The target is a glyoxalase/bleomycin resistance protein/dioxygenase from Actinomycetota.

Target sequence: MPRFHHANLGMPPGLDEREGAFLVGVLGYRKLVPPAELVGRAQWYEADDGSQIHLSVDPDHRPAARAHTAIEVDDGVEGRLDTAGVPYRSANAGDLVVIFCDDPAGNHWELRRPLSR

Starting minibinder: NKKSKESVEKYNKLKKRLEELIKKGDASEKDLKKIFKRIEKLNSDDVRWFIGFAEVQLEENIKSGGSKAISKFLKKIIKRAEKVLKERQ

Predicted complex (target, then binder):
């Protein structure tokens, strides 16, 4: 039975702090310490369910045309996006709100939460 | 910021129009052409986000057993928006 372990995303050099502020401050991940061999080349993050996001430093990183990461988020996410000044667009779909935004490296995100009653 | 406000307004008007057509359950070729023109006026980030919006609506329409005509309409919109992004590269 497959179980999600992590996704590896790219970022250009020099965005470490901005990516961290997005993943931790907006999305709600907690930062992990990567293996010593990867310090300066990768950053690791973990959600409460143990799934992870890894960021690899890549000088040639460019946003994908359509590839994206989808995660479930809490009701506070729009407020945190607003506070961080991150542009986003939302959609209501059935009992969900679906939110589209980009991280500082240009990776595409789809954030899903229950529609408030 | 005036540029950000205008971008959001264009996107939201287009989103609302698409929501209205979906709720109505039908859309004319005239409606489709108007949507196409509005897509072409969006910046590339908003076109990509609008594709995401349309895909979400298509998935919901299929899951709920909704109108096949609306599914065909949404597929045409997605295809046109993908073409717009590709032409800008």
């Amino acid at each position: 039975m497959p179980r999600f372990h992590h996704a590896n995303l790219g970022m250009p050099p020099g965005l470490d702090e901005r990516e961290g502020a997005f993943l931790v401050g907006v999305l709600g991940y907690r930062k992990l310490v990567p293996p010593a061999e990867l310090v300066g080349r990768a950053q690791w993050y973990e959600a409460d369910d143990g799934s992870q996001i890894h960021l690899s430093v890549d000088p040639d990183h460019r946003p994908a045309a359509r590839a994206h990461t989808a995660i479930e988020v809490d009701d506070g996410v729009e407020g945190r996006l607003d506070t961080a000044g991150v542009p986003y667009r939302s959609a209501n779909a059935g009992d969900l709100v679906v939110i589209f935004c980009d991280d500082p490296a240009g990776n595409h995100w789809e954030l899903r939460r229950p529609l408030s009653r | 910021n005036k540029k950000s406000k205008e971008s959001v307004e264009k996107y939201n008007k287009l989103k609302k129009r698409l929501e209205e057509l979906i709720k109505k359950g039908d859309a004319s070729e005239k409606d489709l052409k108007k949507i196409f023109k509005r897509i072409e006026k969006l910046n590339s980030d908003d076109v990509r986000w609008f594709i995401g919006f349309a895909e979400v609506q298509l998935e919901e329409n299929i899951k709920s057993g909704g109108s096949k005509a609306i599914s065909k309409f949404l597929k045409k919109i997605i295809k046109r928006a993908e073409k717009v992004l590709k032409e800008r590269q």

All structures and binding outcomes described here are computed predictions, not measurements.

## Mutant 1: Y11Q

Y11Q is less likely to bind than the starting design, by the model. Tyr11, on the binder's first helix, rests against target Arg89, whereas the glutamine mutant has no reliable bound position. The aromatic ring probably offers the arginine a surface that a flexible amide cannot.

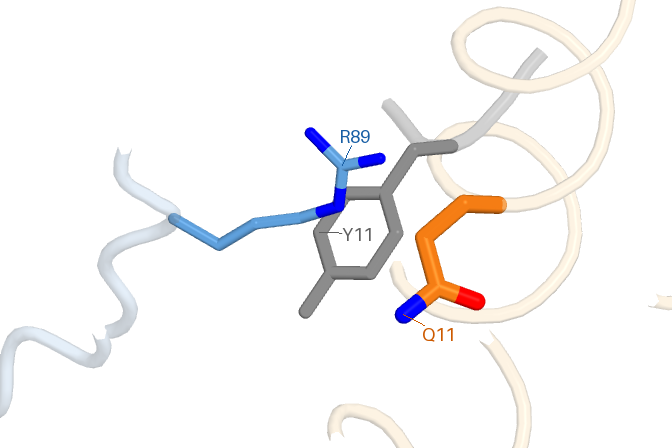
Y11Q beside target Arg89, with the old side chain gray, the new one orange and the target blue. The close-ups each come from a single predicted structure, whose polar contacts are dashed; a bond that most other predictions lack is treated as absent in the text.

## Mutant 2: I62E

I62E lowers the predicted likelihood of binding, so the starting design remains the incumbent. Binder Ile62, on helix 3, has no lasting contact with the target, yet glutamate here leaves the complex uncertain. The charge may disturb the binder's own packing.

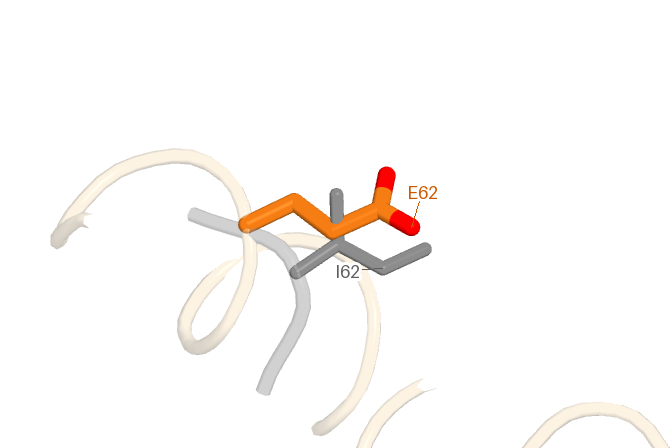
I62E, with no target residue near enough to be drawn.

## Mutant 3: F53A

By the model, F53A is far more likely to bind, and it becomes the incumbent. Phe53 on binder helix 3 touches target Ala91, while its alanine replacement meets target Phe100. Binder Tyr11 and Lys15 also gain hydrogen bonds to target Ser90. Removing the bulky ring plausibly lets the helices settle better against the target's strands.

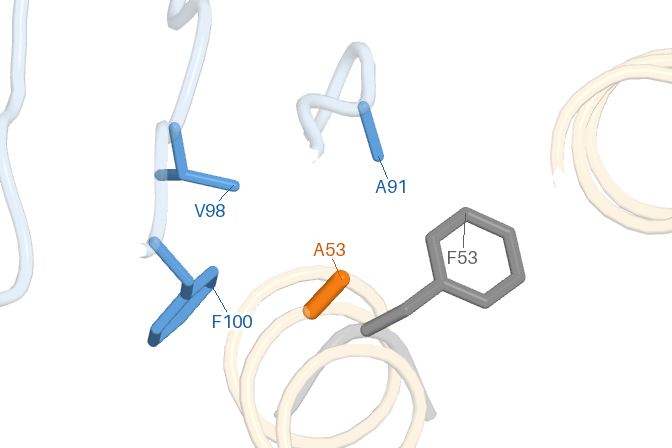
F53A with target Ala91, Val98 and Phe100.

## Mutant 4: Y11F

Y11F leaves the modelled chance of binding about the same and is not kept. Phenylalanine still lies against target Arg89 but lacks the hydroxyl that bonds to the Ser90 backbone. Taken with Y11Q, this suggests that the ring matters more than the hydrogen bond.

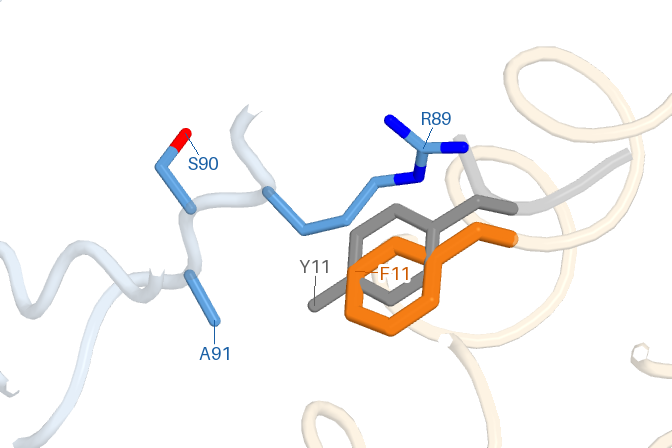
Y11F with target Arg89, Ser90 and Ala91.

## Mutant 5: K15H

The model rates K15H less likely to bind than the incumbent. Lys15, on binder helix 1, hydrogen-bonds to target Ser90 and touches both Ser90 and Ala91. Histidine keeps only the Ala91 contact, and binder Tyr11 loses its bond to the Ser90 backbone. A rigid ring may sit awkwardly beside this strand.

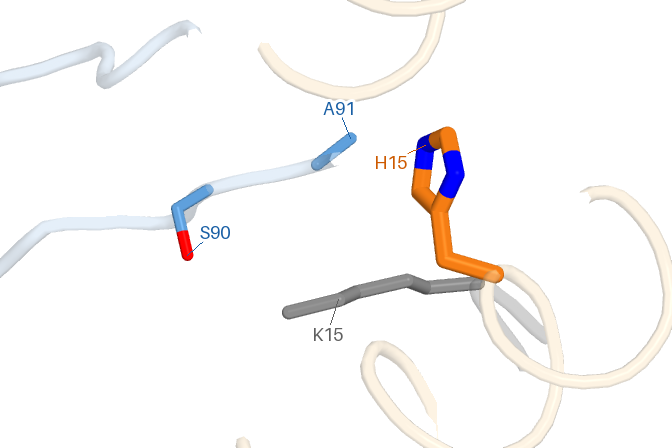
K15H beside target Ser90 and Ala91.

## Mutant 6: E82W

With E82W, predicted binding becomes far less likely. Glu82, on binder helix 4, forms a salt bridge with target Arg66, which tryptophan merely leans on. Binder Lys15 also loses contact with target Ala91, as does binder Glu19 with target Asn92, suggesting that the large indole shifts the binder.

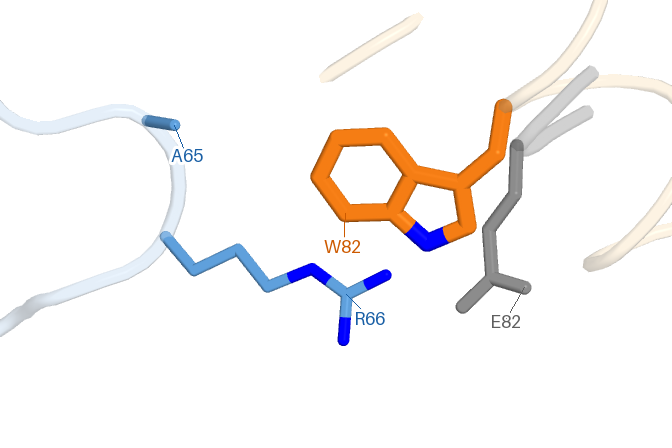
E82W near target Ala65 and Arg66.

## Mutant 7: K15R

K15R is less likely to bind, by the model. Arginine preserves the charge, the bond to the target's Ser90 backbone and the Ala91 contact, but gives up lysine's other contacts with Ser90. Binder Tyr11 loses its hydrogen bond, and binder Asp46 no longer presses against target Arg89. The broader guanidinium group may crowd the site.

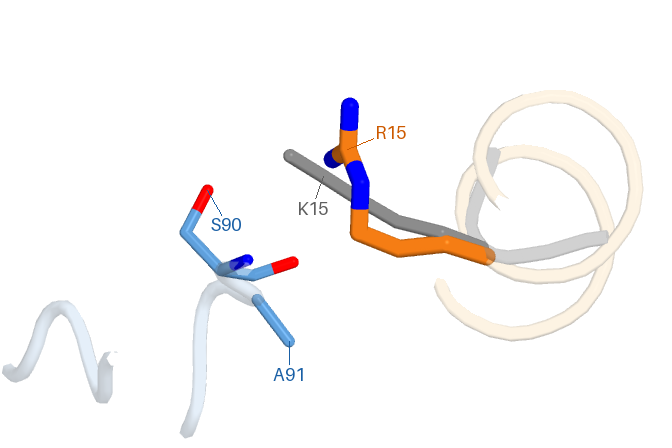
K15R beside target Ser90 and Ala91.

## Mutant 8: K15V

The model finds K15V about as likely to bind as the incumbent, which stays. Valine touches target Ala91 and makes none of lysine's bonds to Ser90. Those bonds therefore appear dispensable when a compact hydrophobic side chain fills the position.

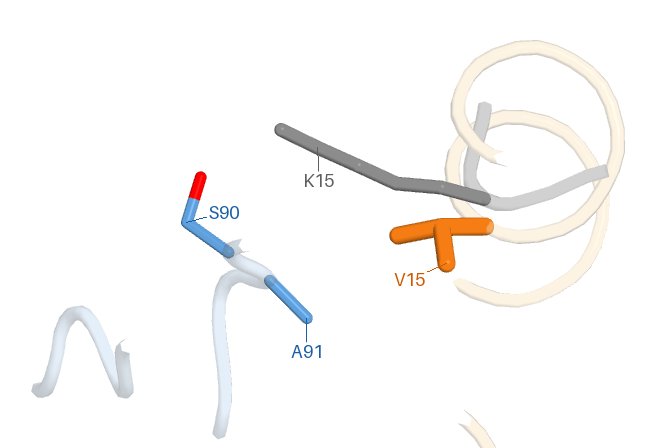
K15V beside target Ser90 and Ala91.

## Mutant 9: E82D

E82D makes little difference to the predicted likelihood of binding and is not carried forward. The shorter aspartate only grazes target Arg66, and the salt bridge disappears. Since that loss is tolerated, the cost of E82W more plausibly comes from bulk or the removal of negative charge.

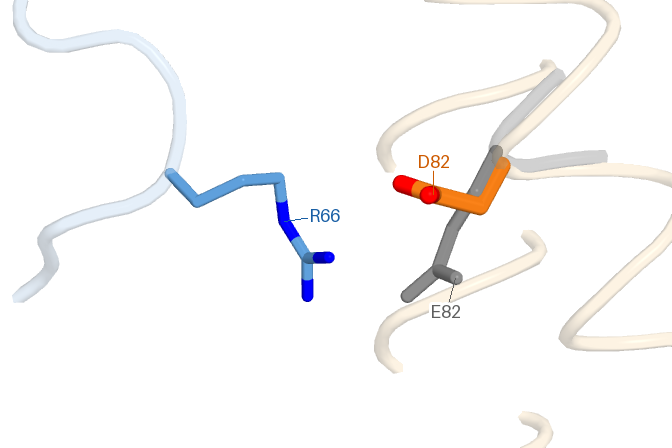
E82D near target Arg66.

## Mutant 10: D46W

D46W is far less likely to bind, according to the model. Asp46, on binder helix 3, lies against target Arg89 and forms a salt bridge with it. With tryptophan, no dependable complex emerges, probably because a large neutral ring replaces a small charged partner.

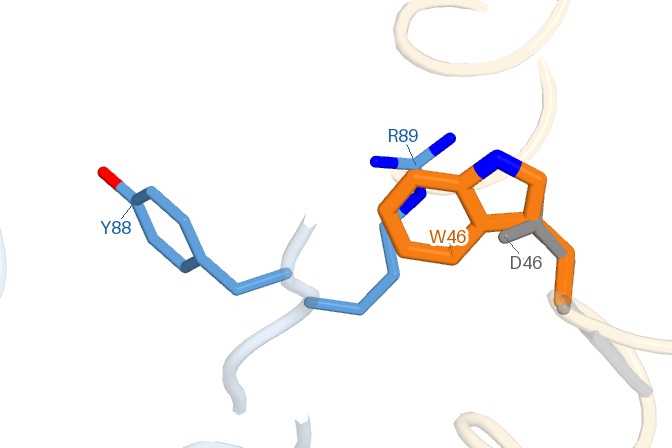
D46W laid onto the incumbent's pose, with target Tyr88 and Arg89.

## Mutant 11: D46R

The modelled chance of binding falls steeply with D46R. The mutation puts a positive charge where aspartate paired with target Arg89, and the binder can no longer be placed with confidence. Both substitutions at this position point to a need for a small acidic residue.

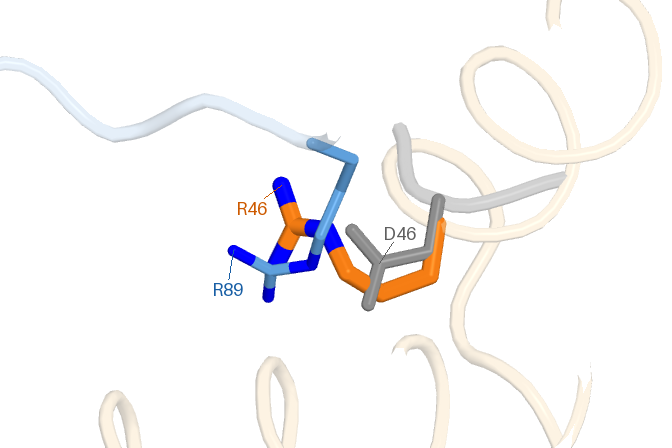
D46R laid onto the incumbent's pose, with target Arg89.

## Mutant 12: I51L

I51L is more likely to bind, by the model, and joins F53A in the incumbent. Binder Ile51, on helix 3, touches target Arg66 in the starting design but has no steady partner once F53A is present. Leucine makes that contact, perhaps because branching farther from the backbone suits the reach to arginine's aliphatic stem. The gain comes despite binder Ala53 leaving target Phe100 and binder Lys15 losing some contact with target Ser90.

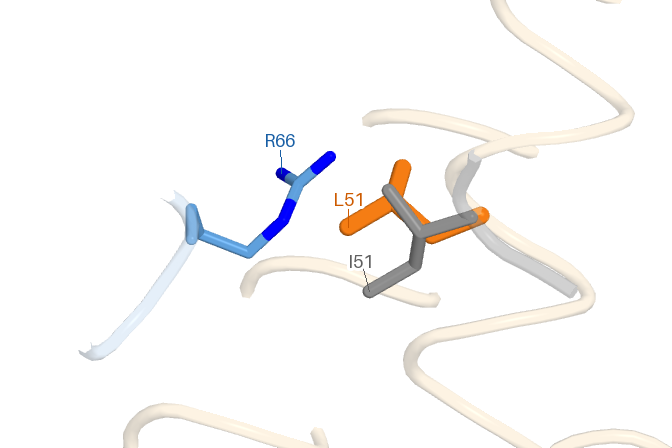
I51L beside target Arg66.

## Mutant 13: K15H

In the Leu51 background, K15H makes predicted binding less likely. Histidine again keeps the contact with target Ala91, while both binder positions 11 and 15 lose their bonds to the target's Ser90 backbone. The repeated pattern suggests a poor local fit for the ring.

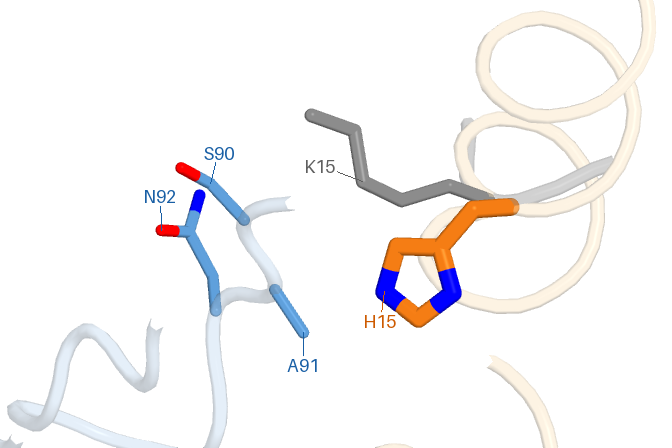
K15H with target Ser90, Ala91 and Asn92.

## Mutant 14: E19R+E60N

The double mutant E19R+E60N is far less likely to bind, by the model. Glu19, on binder helix 1, touches target Asn92 and hydrogen-bonds to its backbone, while Glu60, on helix 3, rests on target Ala93 and Leu96. The mutant has no well-defined bound arrangement, and the effect cannot be assigned to either mutation alone.

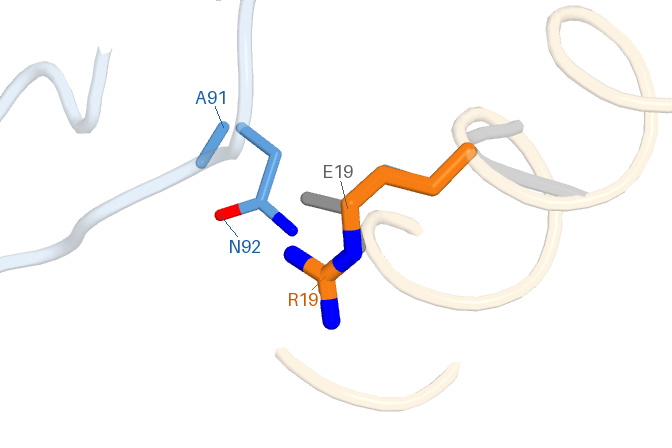
E19R laid onto the incumbent's pose, with target Ala91 and Asn92.

## Mutant 15: K2S+K15I

K2S+K15I raises the predicted likelihood of binding, and both mutations enter the incumbent. Binder position 2 has no persistent target contact before or after. Ile15 gives up lysine's bond to the target's Ser90 backbone but stays against Ala91, and binder Tyr11 gains packing against Ser90. A branched hydrocarbon plausibly suits alanine's methyl group, although neither mutation is tested separately.

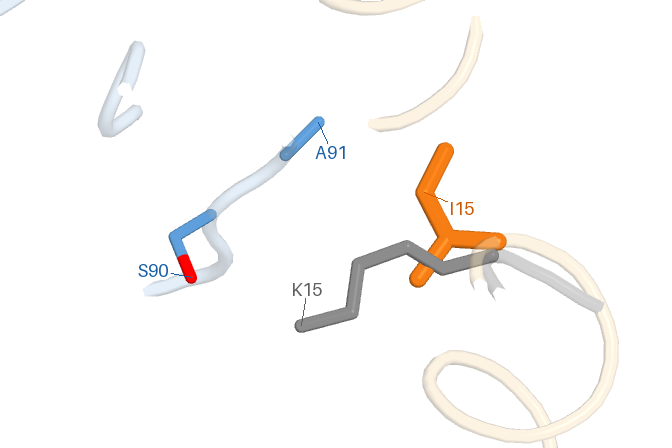
K15I beside target Ser90 and Ala91.

## Mutant 16: E19K

By the model, E19K is far less likely to bind than the new incumbent. Lysine only brushes target Asn92, and the backbone hydrogen bond is gone. Glutamate can accept a bond from a backbone NH and lysine's ammonium group cannot, which may explain part of the loss.

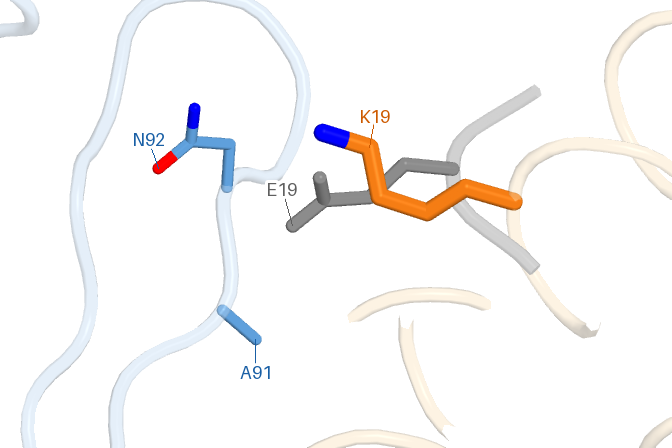
E19K near target Ala91 and Asn92.

## Mutant 17: E19Y

E19Y sharply reduces the modelled chance of binding. Where glutamate holds target Asn92, tyrosine yields no trustworthy placement of the binder. Its hydroxyl can form hydrogen bonds, but at the end of a large ring it is probably a poor substitute for the carboxylate.

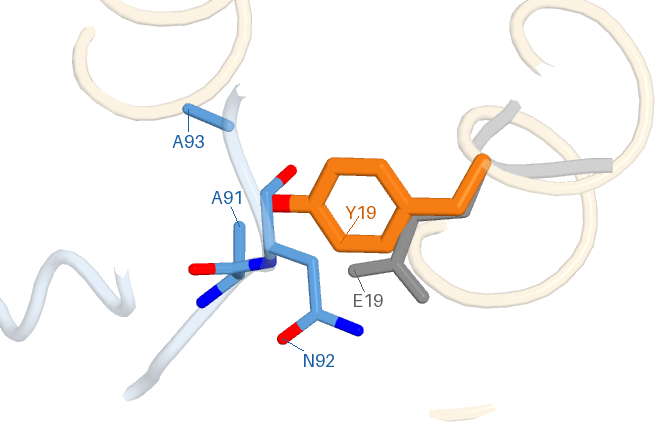
E19Y laid onto the incumbent's pose, with target Ala91, Asn92 and Ala93.

## Mutant 18: E19L

The model judges E19L less likely to bind, and the incumbent stands. Leucine skims target Ala91 and Asn92 without the backbone bond, and binder Tyr11 loses its hold on target Ser90. The penalty is milder than for lysine or tyrosine, but hydrophobic contact apparently cannot replace glutamate's polar interaction.

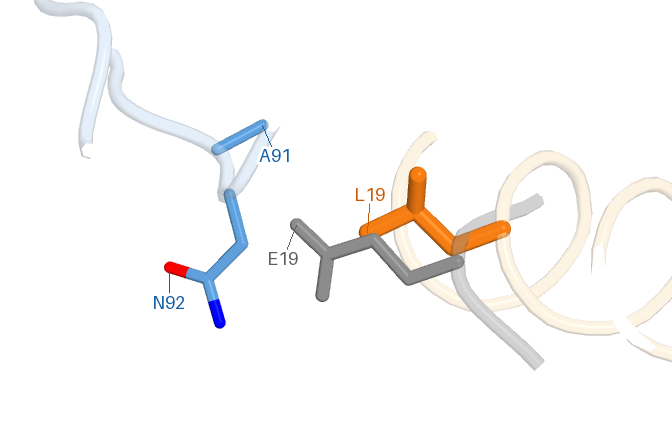
E19L near target Ala91 and Asn92.

## The design and its interface

The best design of the series carries K2S+K15I+I51L+F53A. By the model, it is far more likely to bind than the starting design, and its interface is predicted with confidence.

Final sequence: NSKSKESVEKYNKLIKRLEELIKKGDASEKDLKKIFKRIEKLNSDDVRWFLGAAEVQLEENIKSGGSKAISKFLKKIIKRAEKVLKERQ

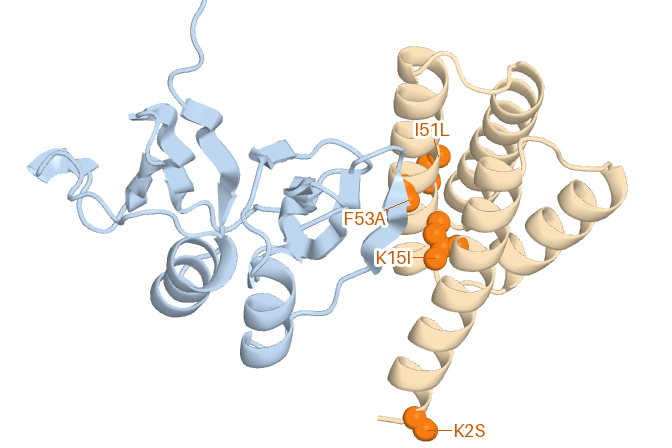
The whole final complex, with the target pale blue, the binder pale orange and the side chains that differ from the start as orange spheres.

The predictions favor a binder that meets target Arg89 with an aromatic ring at position 11 and aspartate at 46. Along the same target strand, they favor glutamate at binder position 19 for the Asn92 backbone. Position 15, facing target Ala91, accepts lysine or valine and holds isoleucine in the best design. On helix 3, alanine at 53 gives the largest gain, and leucine at 51 adds packing against target Arg66.

Other contacts are modelled but untested by mutation. Binder Trp49 lies against target Pro87, Arg89, Phe100 and Cys101, and binder Val56 against target Ala93 and Val98. Binder Arg48, Glu55 and Glu59 form salt bridges with target Asp102, Arg66 and Arg112, respectively.

In the binder, the predictions argue against large rings at 46, 53 and 82, positive charge at 19 and 46, tyrosine or leucine at 19, histidine or arginine at 15, glutamine at 11 and glutamate at 62. Overall, they favor acidic partners for the target's Arg89 and Asn92, with enough hydrophobic surface to cover its strands without crowding them.